# Mutating an antibody Fv against a Listeria Ig-like domain-containing protein

The starting design was an antibody Fv modelled across several strands and a connecting loop of an Ig-like domain-containing protein from Listeria. Every structure and binding outcome here was predicted by computation, and none was measured.

Target sequence: MRTKIEKNSVCLTVNSNEWSKISKTKIVHLPYSEKITVGTKIEITCKQTGTYTTYQIHMIYGMKHYTKVELR

Starting design: VH: QVQLQQPGAELVRPGASVKLSCKASGYTFTDYAINWFKQRPDQGLEWIGRINAQDGKTHYNQKFKDKAILTVDRSSSTAYMQLSSLTSEDSAVYYCTRISLEGGGTRAFAYWGQGTSVTVSS VL: DVVMTQTPLSLPVSLGDQASISCRSSQTLVSSSGNTYLHWYLQKPGQSPKLLIYKVSNRESGVPDRFSGSGSGTDFTLKISRVEAEDLGVYFCSQDTHNRPTFGGGTKLEIK

Numbering is sequential along each chain. Binder residues are marked VH or VL, and all others belong to the target.

VH held the target's K47–T49 loop. VH D31 formed a salt bridge with K47, VH Y32 and VH L101 packed against that lysine, and VH N52 rested on Q48. VH R50 and VH R107 hydrogen-bonded to the backbone at T49 and G50, respectively. VL covered the strands, where VL S31, S33, N35 and Y37 all hydrogen-bonded to target E43, and VL N99 lay against T51 and Y52.

Each design was built on the best so far, called the current lead, and compared with it.

## Design 1: VH R107→L, VL S33→Y, VL N99→V

This variant was predicted to perform worse against the target than the starting design. It had no reliable pose, so its contacts were unknown. The replaced residues had hydrogen-bonded to target G50, E43 and Y52, and leucine and valine have no side-chain groups for such bonds.

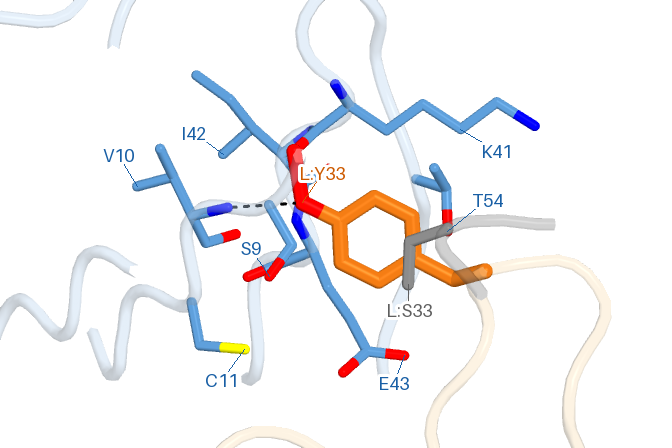
VL S33→Y near target K41, E43 and T54, with the old side chain gray, the new one orange and target residues blue. These views use one predicted model apiece and draw its polar contacts as dashes; some don't hold up in repeat predictions, and the text doesn't count them.

## Design 2: VH L101→N, VL N99→R

The predicted outcome was a loss of affinity, and the binder could not be placed with confidence. VH L101 had covered target T13, T45 and K47, whose methyl and methylene groups plausibly suited leucine better than asparagine. Arginine at VL 99 may also have fitted poorly against T51 and Y52.

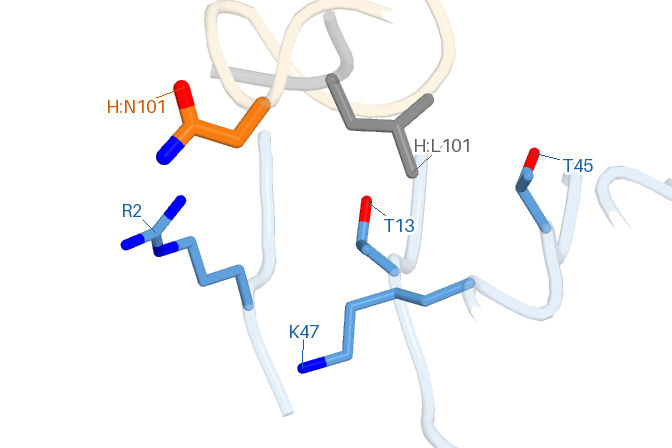
VH L101→N laid onto the earlier pose, with target T13, T45 and K47.

## Design 3: VH T30→N, Y32→W, L101→H, G104→Y

Computed affinity stood below that of the current lead. VH Y32 and VH L101 had both packed against target K47, while VH T30 and VH G104 only grazed Q48 and K4. The new rings may have crowded the interface, but no dependable pose emerged to show it.

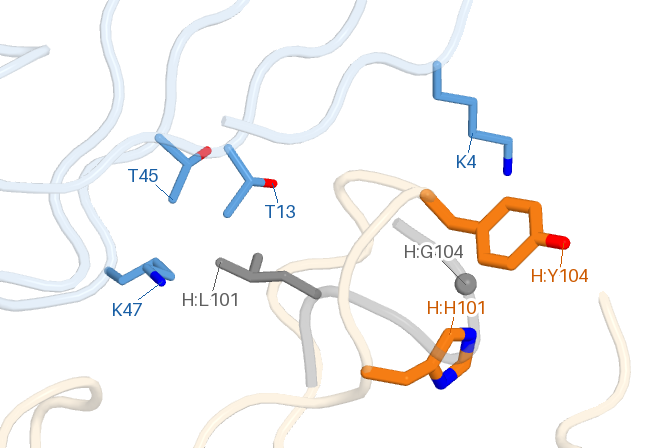
VH G104→Y and VH L101→H laid onto the earlier pose, with target K4, T13, T45 and K47.

## Design 4: VH N52→A, VL Y37→F

Against the current lead, this pair was predicted to lose on binding, and its placement was uncertain. Alanine shortened the side chain resting on target Q48, and phenylalanine lacked the hydroxyl that had bonded to E43. Either deletion could have mattered.

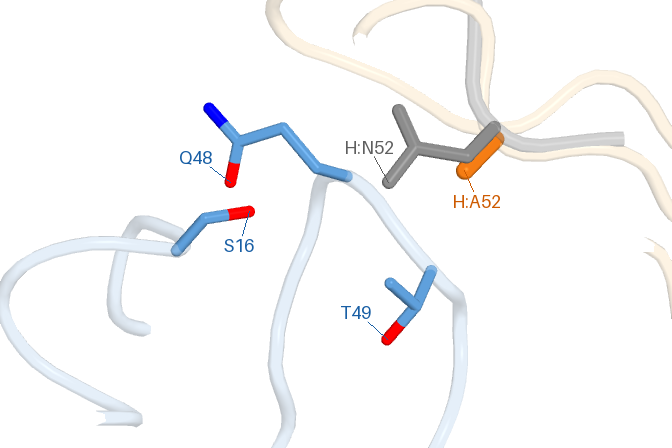
VH N52→A near target S16, Q48 and T49.

## Design 5: VH D31→Y, L101→Y

As modelled, this variant engaged the target less strongly than the current lead, still the starting design. No clear pose was found. Both mutations altered partners of target K47, removing the charge needed for the salt bridge and exchanging leucine for a bulkier ring.

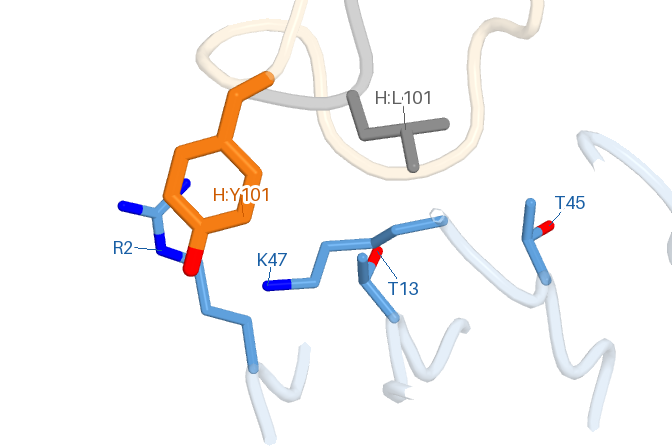
VH L101→Y laid onto the earlier pose, with target T13, T45 and K47.

## Design 6: VL S33→A, H98→Y

This variant was predicted to perform far better and became the current lead. VL A33 gave up the serine's hydrogen bond to target E43 but packed against both E43 and K41. That bond may have been dispensable because neighbouring donors already served the carboxylate. VL H98 had brushed Y52, whereas VL Y98 made no lasting target contact. The contacts did not readily explain so large a gain, and neither mutation was tested alone.

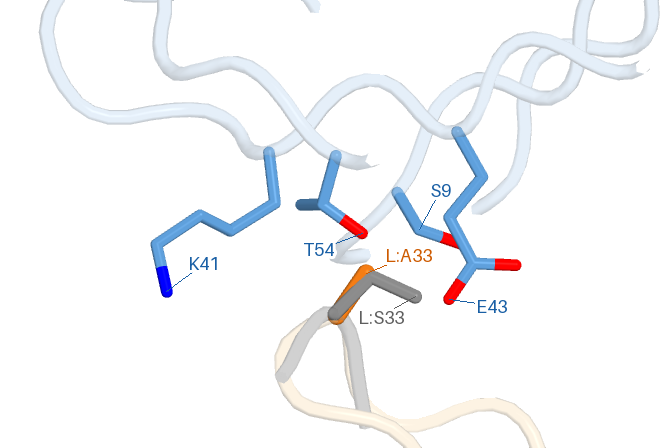
VL S33→A near target K41 and E43.

## Design 7: VH T30→L, N52→Q, R107→L

The prediction was a large loss of affinity, with no trustworthy pose. As in design 1, leucine could not reproduce the bond from VH R107 to the target's G50 backbone. The other mutations changed residues beside Q48, so the arginine's share of the loss remained unclear.

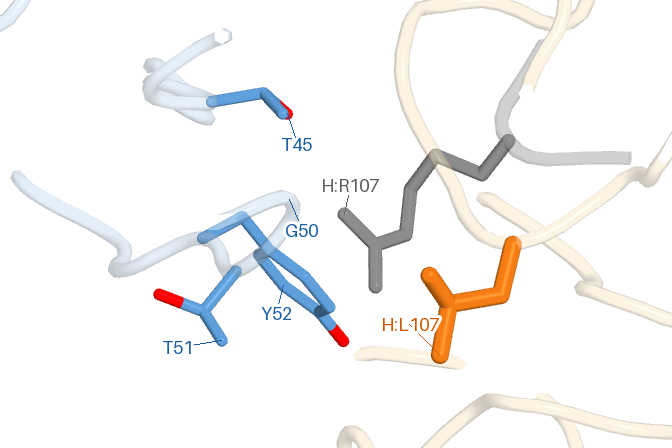
VH R107→L laid onto the earlier pose, with target G50, T51 and Y52.

## Design 8: VH L101→W, VL S32→Q, VL Y37→R

Predicted affinity fell far below that of the current lead, and the binding geometry was unresolved. VH L101 had packed beside target K47, VL S32 had bonded to K41 and T54, and VL Y37 had contacted E43 and Y52. Arginine can pair with glutamate, but these longer or bulkier side chains may not have fitted.

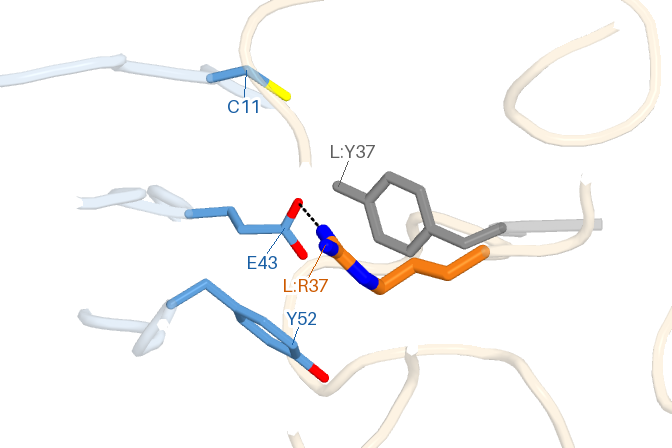
VL Y37→R near target C11, E43 and Y52.

## Design 9: VH R50→E, VL S32→A

This pair was expected to lose heavily to the current lead, and no convincing complex emerged. Glutamate reversed the charge at VH 50 and could not donate a hydrogen bond to the target's T49 backbone. Alanine at VL 32 removed the hydroxyl that had reached T54.

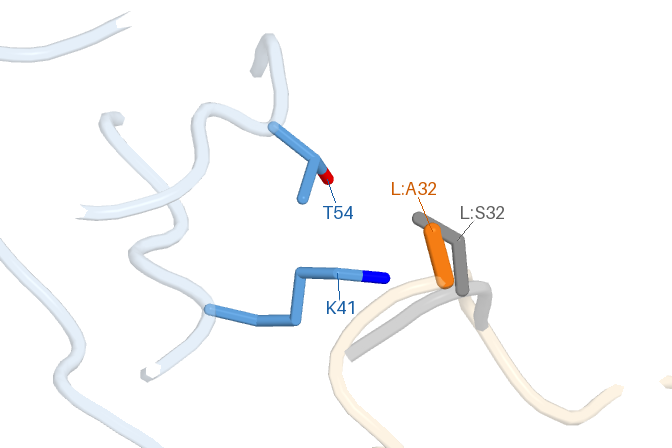
VL S32→A near target K41 and T54.

## Design 10: VH Q54→E, I99→L, A108→S

In the model, this variant engaged the target more strongly than the current lead and replaced it. VH E54 kept the glutamine's packing against target Q48 and added a hydrogen bond to S16, whose hydroxyl suits a carboxylate. VH L99 rested on G50 as isoleucine had, and VH 108 made no stable contact before or after. Elsewhere, VL S32 lost its bond to T54. The S16 bond was a plausible source of the gain, though it was not isolated.

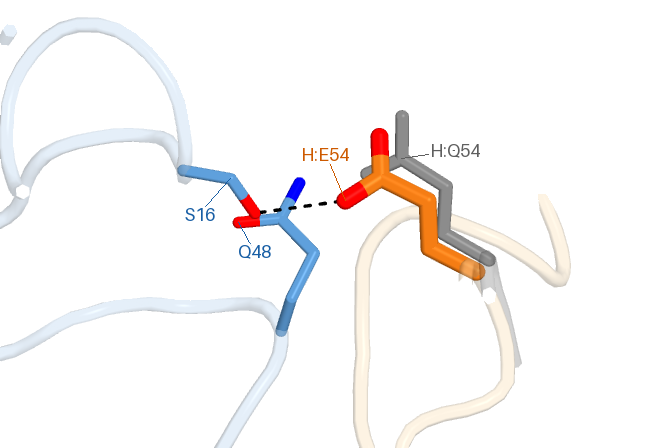
VH Q54→E near target S16 and Q48.

## Design 11: VL S31→T, N99→D

This variant was predicted to perform about on par with the current lead and was not kept. VL T31 preserved the hydrogen bond to target E43 and, with its extra methyl group, also packed against Y52. VL D99 lost the asparagine's contacts with Y52 and only skimmed T51. VL A33 also slipped off K41, and VL Y37 off Y52. Gains and losses may have cancelled.

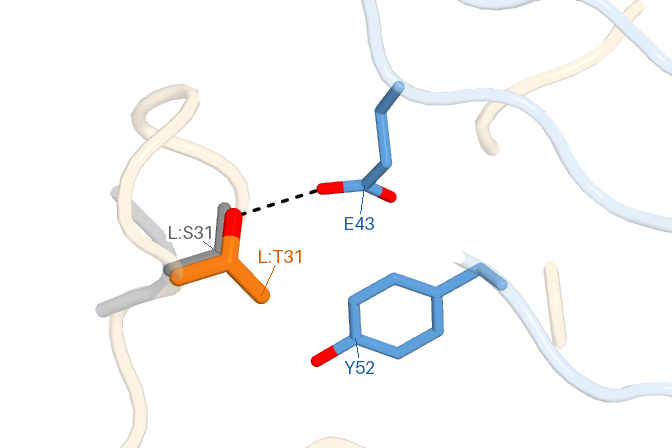
VL S31→T near target E43 and Y52.

## Design 12: VH D31→A, VH G105→A, VL Y37→L, VL T97→Y

The computed outcome was a large loss of affinity. VH A31 kept the backbone bond to target Q48 but lost the K47 salt bridge. VL L37 still packed against Y52 but could not bond to E43, and VL S31 and VL A33 lost hold of that glutamate too. VL Y97 lost a backbone bond to Y52, and VH A105 a faint contact with T13. New VH contacts with T13, K47 and T51 apparently could not compensate.

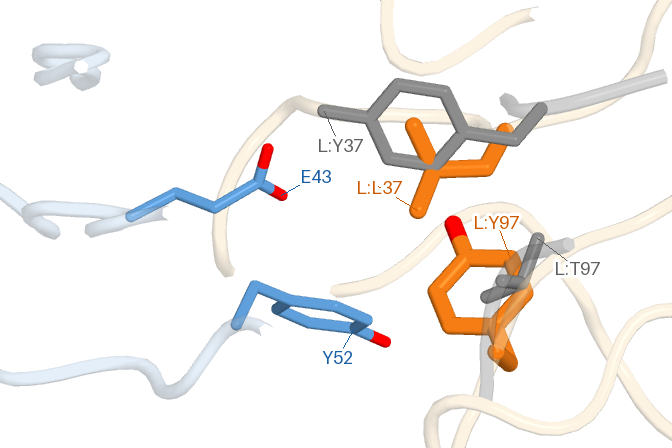
VL Y37→L and VL T97→Y near target E43 and Y52.

## Design 13: VH A33→S, VH N52→D, VH E54→Q, VL N99→Q

Modelled affinity stood far below that of the current lead. Restoring glutamine at VH 54 removed the bond to target S16. VH S33 traded T49 packing for a backbone bond to Q48, VH D52 stayed against Q48, and VL Q99 held Y52 but left T51. Packing against G50, K41 and E43 thinned elsewhere, although VL S32 regained T54. The result fitted a useful S16 bond without proving it.

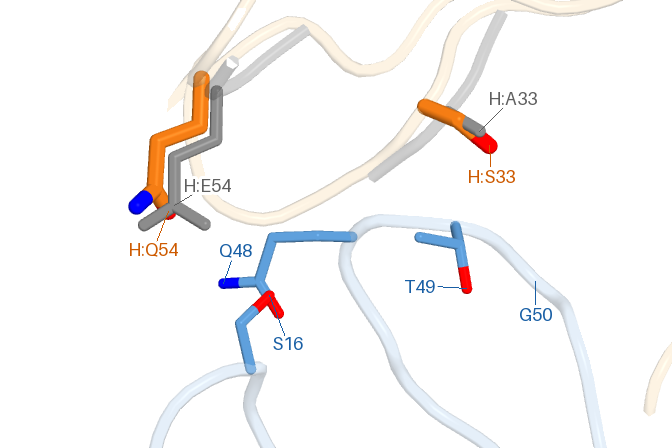
VH A33→S and VH E54→Q near target S16, Q48 and T49.

## Design 14: VH N52→L, VL S31→D, VL Y37→R

Against the current lead, these mutations were predicted to lose by a wide margin, with no settled pose. Aspartate at VL 31 replaced a donor to target E43 with a like charge, which may have repelled it. The tyrosine bonded to E43 and the amide against Q48 were gone as well.

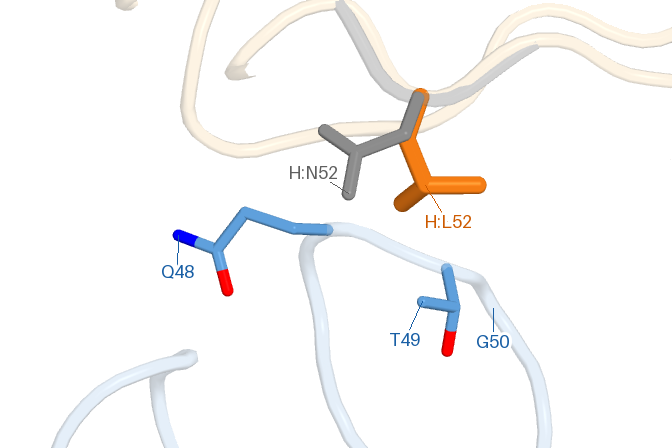
VH N52→L laid onto the earlier pose, with target Q48, T49 and G50.

## Design 15: VH G105→L, VL S31→P, VL N99→R

This variant was computed to engage the target far less strongly than the current lead. VH L105 packed against target C11, where glycine had only grazed T13. However, VL P31 and VL R99 made no persistent contacts, forfeiting bonds to E43 and Y52. The bonds from VH E54 to S16 and VL N35 to E43 also vanished, while VL S32 gained bonds to E43 and T54, suggesting a wider rearrangement.

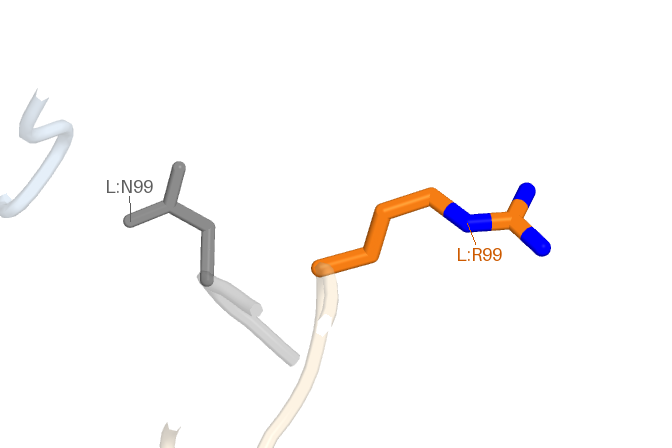
VL N99→R with the old binder laid onto the new pose and no target residue close enough to draw.

## Design 16: VH R107→S, VL S31→Y

A large loss of affinity was predicted, and the pose was indeterminate. Serine was probably too short to reach target G50 and Y52 as VH R107 had. Tyrosine kept a hydroxyl at VL 31, but perhaps held it too far out to bond with E43.

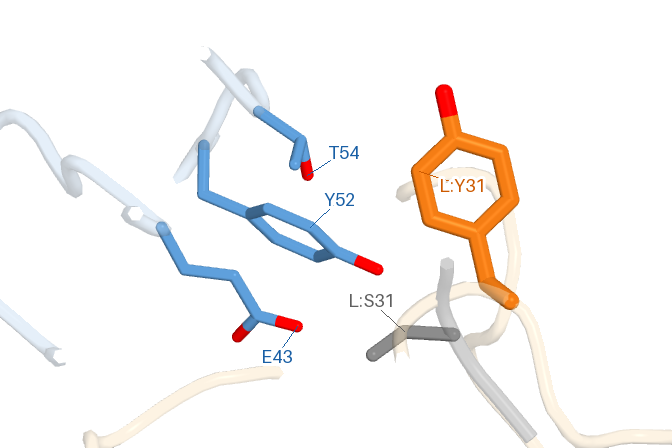
VL S31→Y laid onto the earlier pose, with target E43, Y52 and T54.

## Design 17: VH G104→P, VL S31→T, VL D96→T, VL N99→D

Predicted affinity rose above that of the current lead, and all four mutations were carried forward. VH G104 had scarcely reached target C11, but proline packed against R2, T3, K4 and C11, and nearby VH E102 gained a backbone bond to R2. Proline may have supplied both a packing surface and a stiffer loop.

VL T31 and VL D99 repeated the contact changes of design 11, VL T96 lost a marginal contact with Y52, and VH L99 left G50. Since the design 11 pair had only tied, the gain probably required VH P104 or VL T96, and the contacts pointed toward the proline.

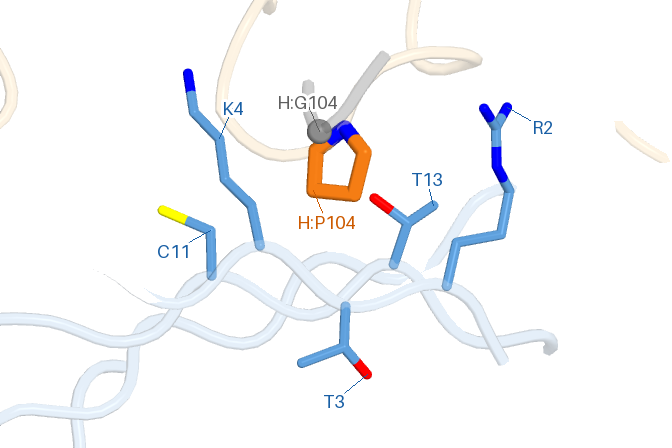
VH G104→P near target R2, T3, K4 and C11.

## Design 18: VH L101→I, VL T97→N

This variant was predicted to perform worse than the current lead. VH I101 kept target T45 and K47 and added T13, while VL N97 retained the backbone bond to Y52. VH E102 even gained a salt bridge with K47. However, VH P104 lost R2 and T3, and VH A33 lost T49. Isoleucine's branching near the backbone may have shifted the loop, though the contacts did not settle the cause.

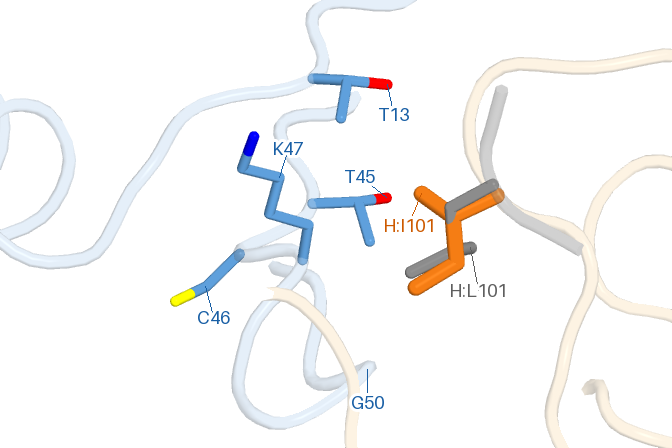
VH L101→I near target T13, T45 and K47.

## The final design

Design 17 was the best overall, with far better predicted binding than the start and a confidently modelled interface. It carried VH Q54→E, I99→L, G104→P and A108→S, together with VL S31→T, S33→A, D96→T, H98→Y and N99→D.

Final sequence: VH: QVQLQQPGAELVRPGASVKLSCKASGYTFTDYAINWFKQRPDQGLEWIGRINAEDGKTHYNQKFKDKAILTVDRSSSTAYMQLSSLTSEDSAVYYCTRLSLEGPGTRSFAYWGQGTSVTVSS VL: DVVMTQTPLSLPVSLGDQASISCRSSQTLVTSAGNTYLHWYLQKPGQSPKLLIYKVSNRESGVPDRFSGSGSGTDFTLKISRVEAEDLGVYFCSQTTYDRPTFGGGTKLEIK

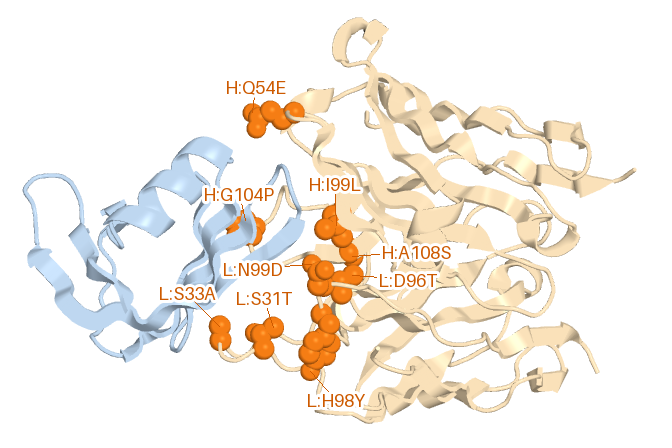
The whole final complex, with the target pale blue, the binder pale orange and side chains that differ from the start as orange spheres.

## What this target wants from a binder

Because mutations came in groups, preferences at single positions remained inferences. Around the target's K47–G50 stretch, the predictions favored an acid at VH 31, tyrosine at VH 32, leucine at VH 101, asparagine at VH 52, and arginines at VH 50 and VH 107 to bond with the backbone. The better designs extended this footprint with glutamate at VH 54 toward S16 and proline at VH 104 against R2–K4 and C11.

Around target E43 and Y52, they favored a small hydroxyl side chain at VL 31 and tyrosine at VL 37, supported by VL N35 and the backbone of VL T97. Alanine sufficed at VL 33, and the contacts of VL N99 could be traded away.

Designs fared worse in prediction when they removed the acid at VH 31 or either arginine, replaced VH L101 or VL Y37, or put bulky residues at VL 31–33. Overall, the predictions favored preserving the polar anchors on K47, E43 and the loop backbone while adding compact contacts at the edges.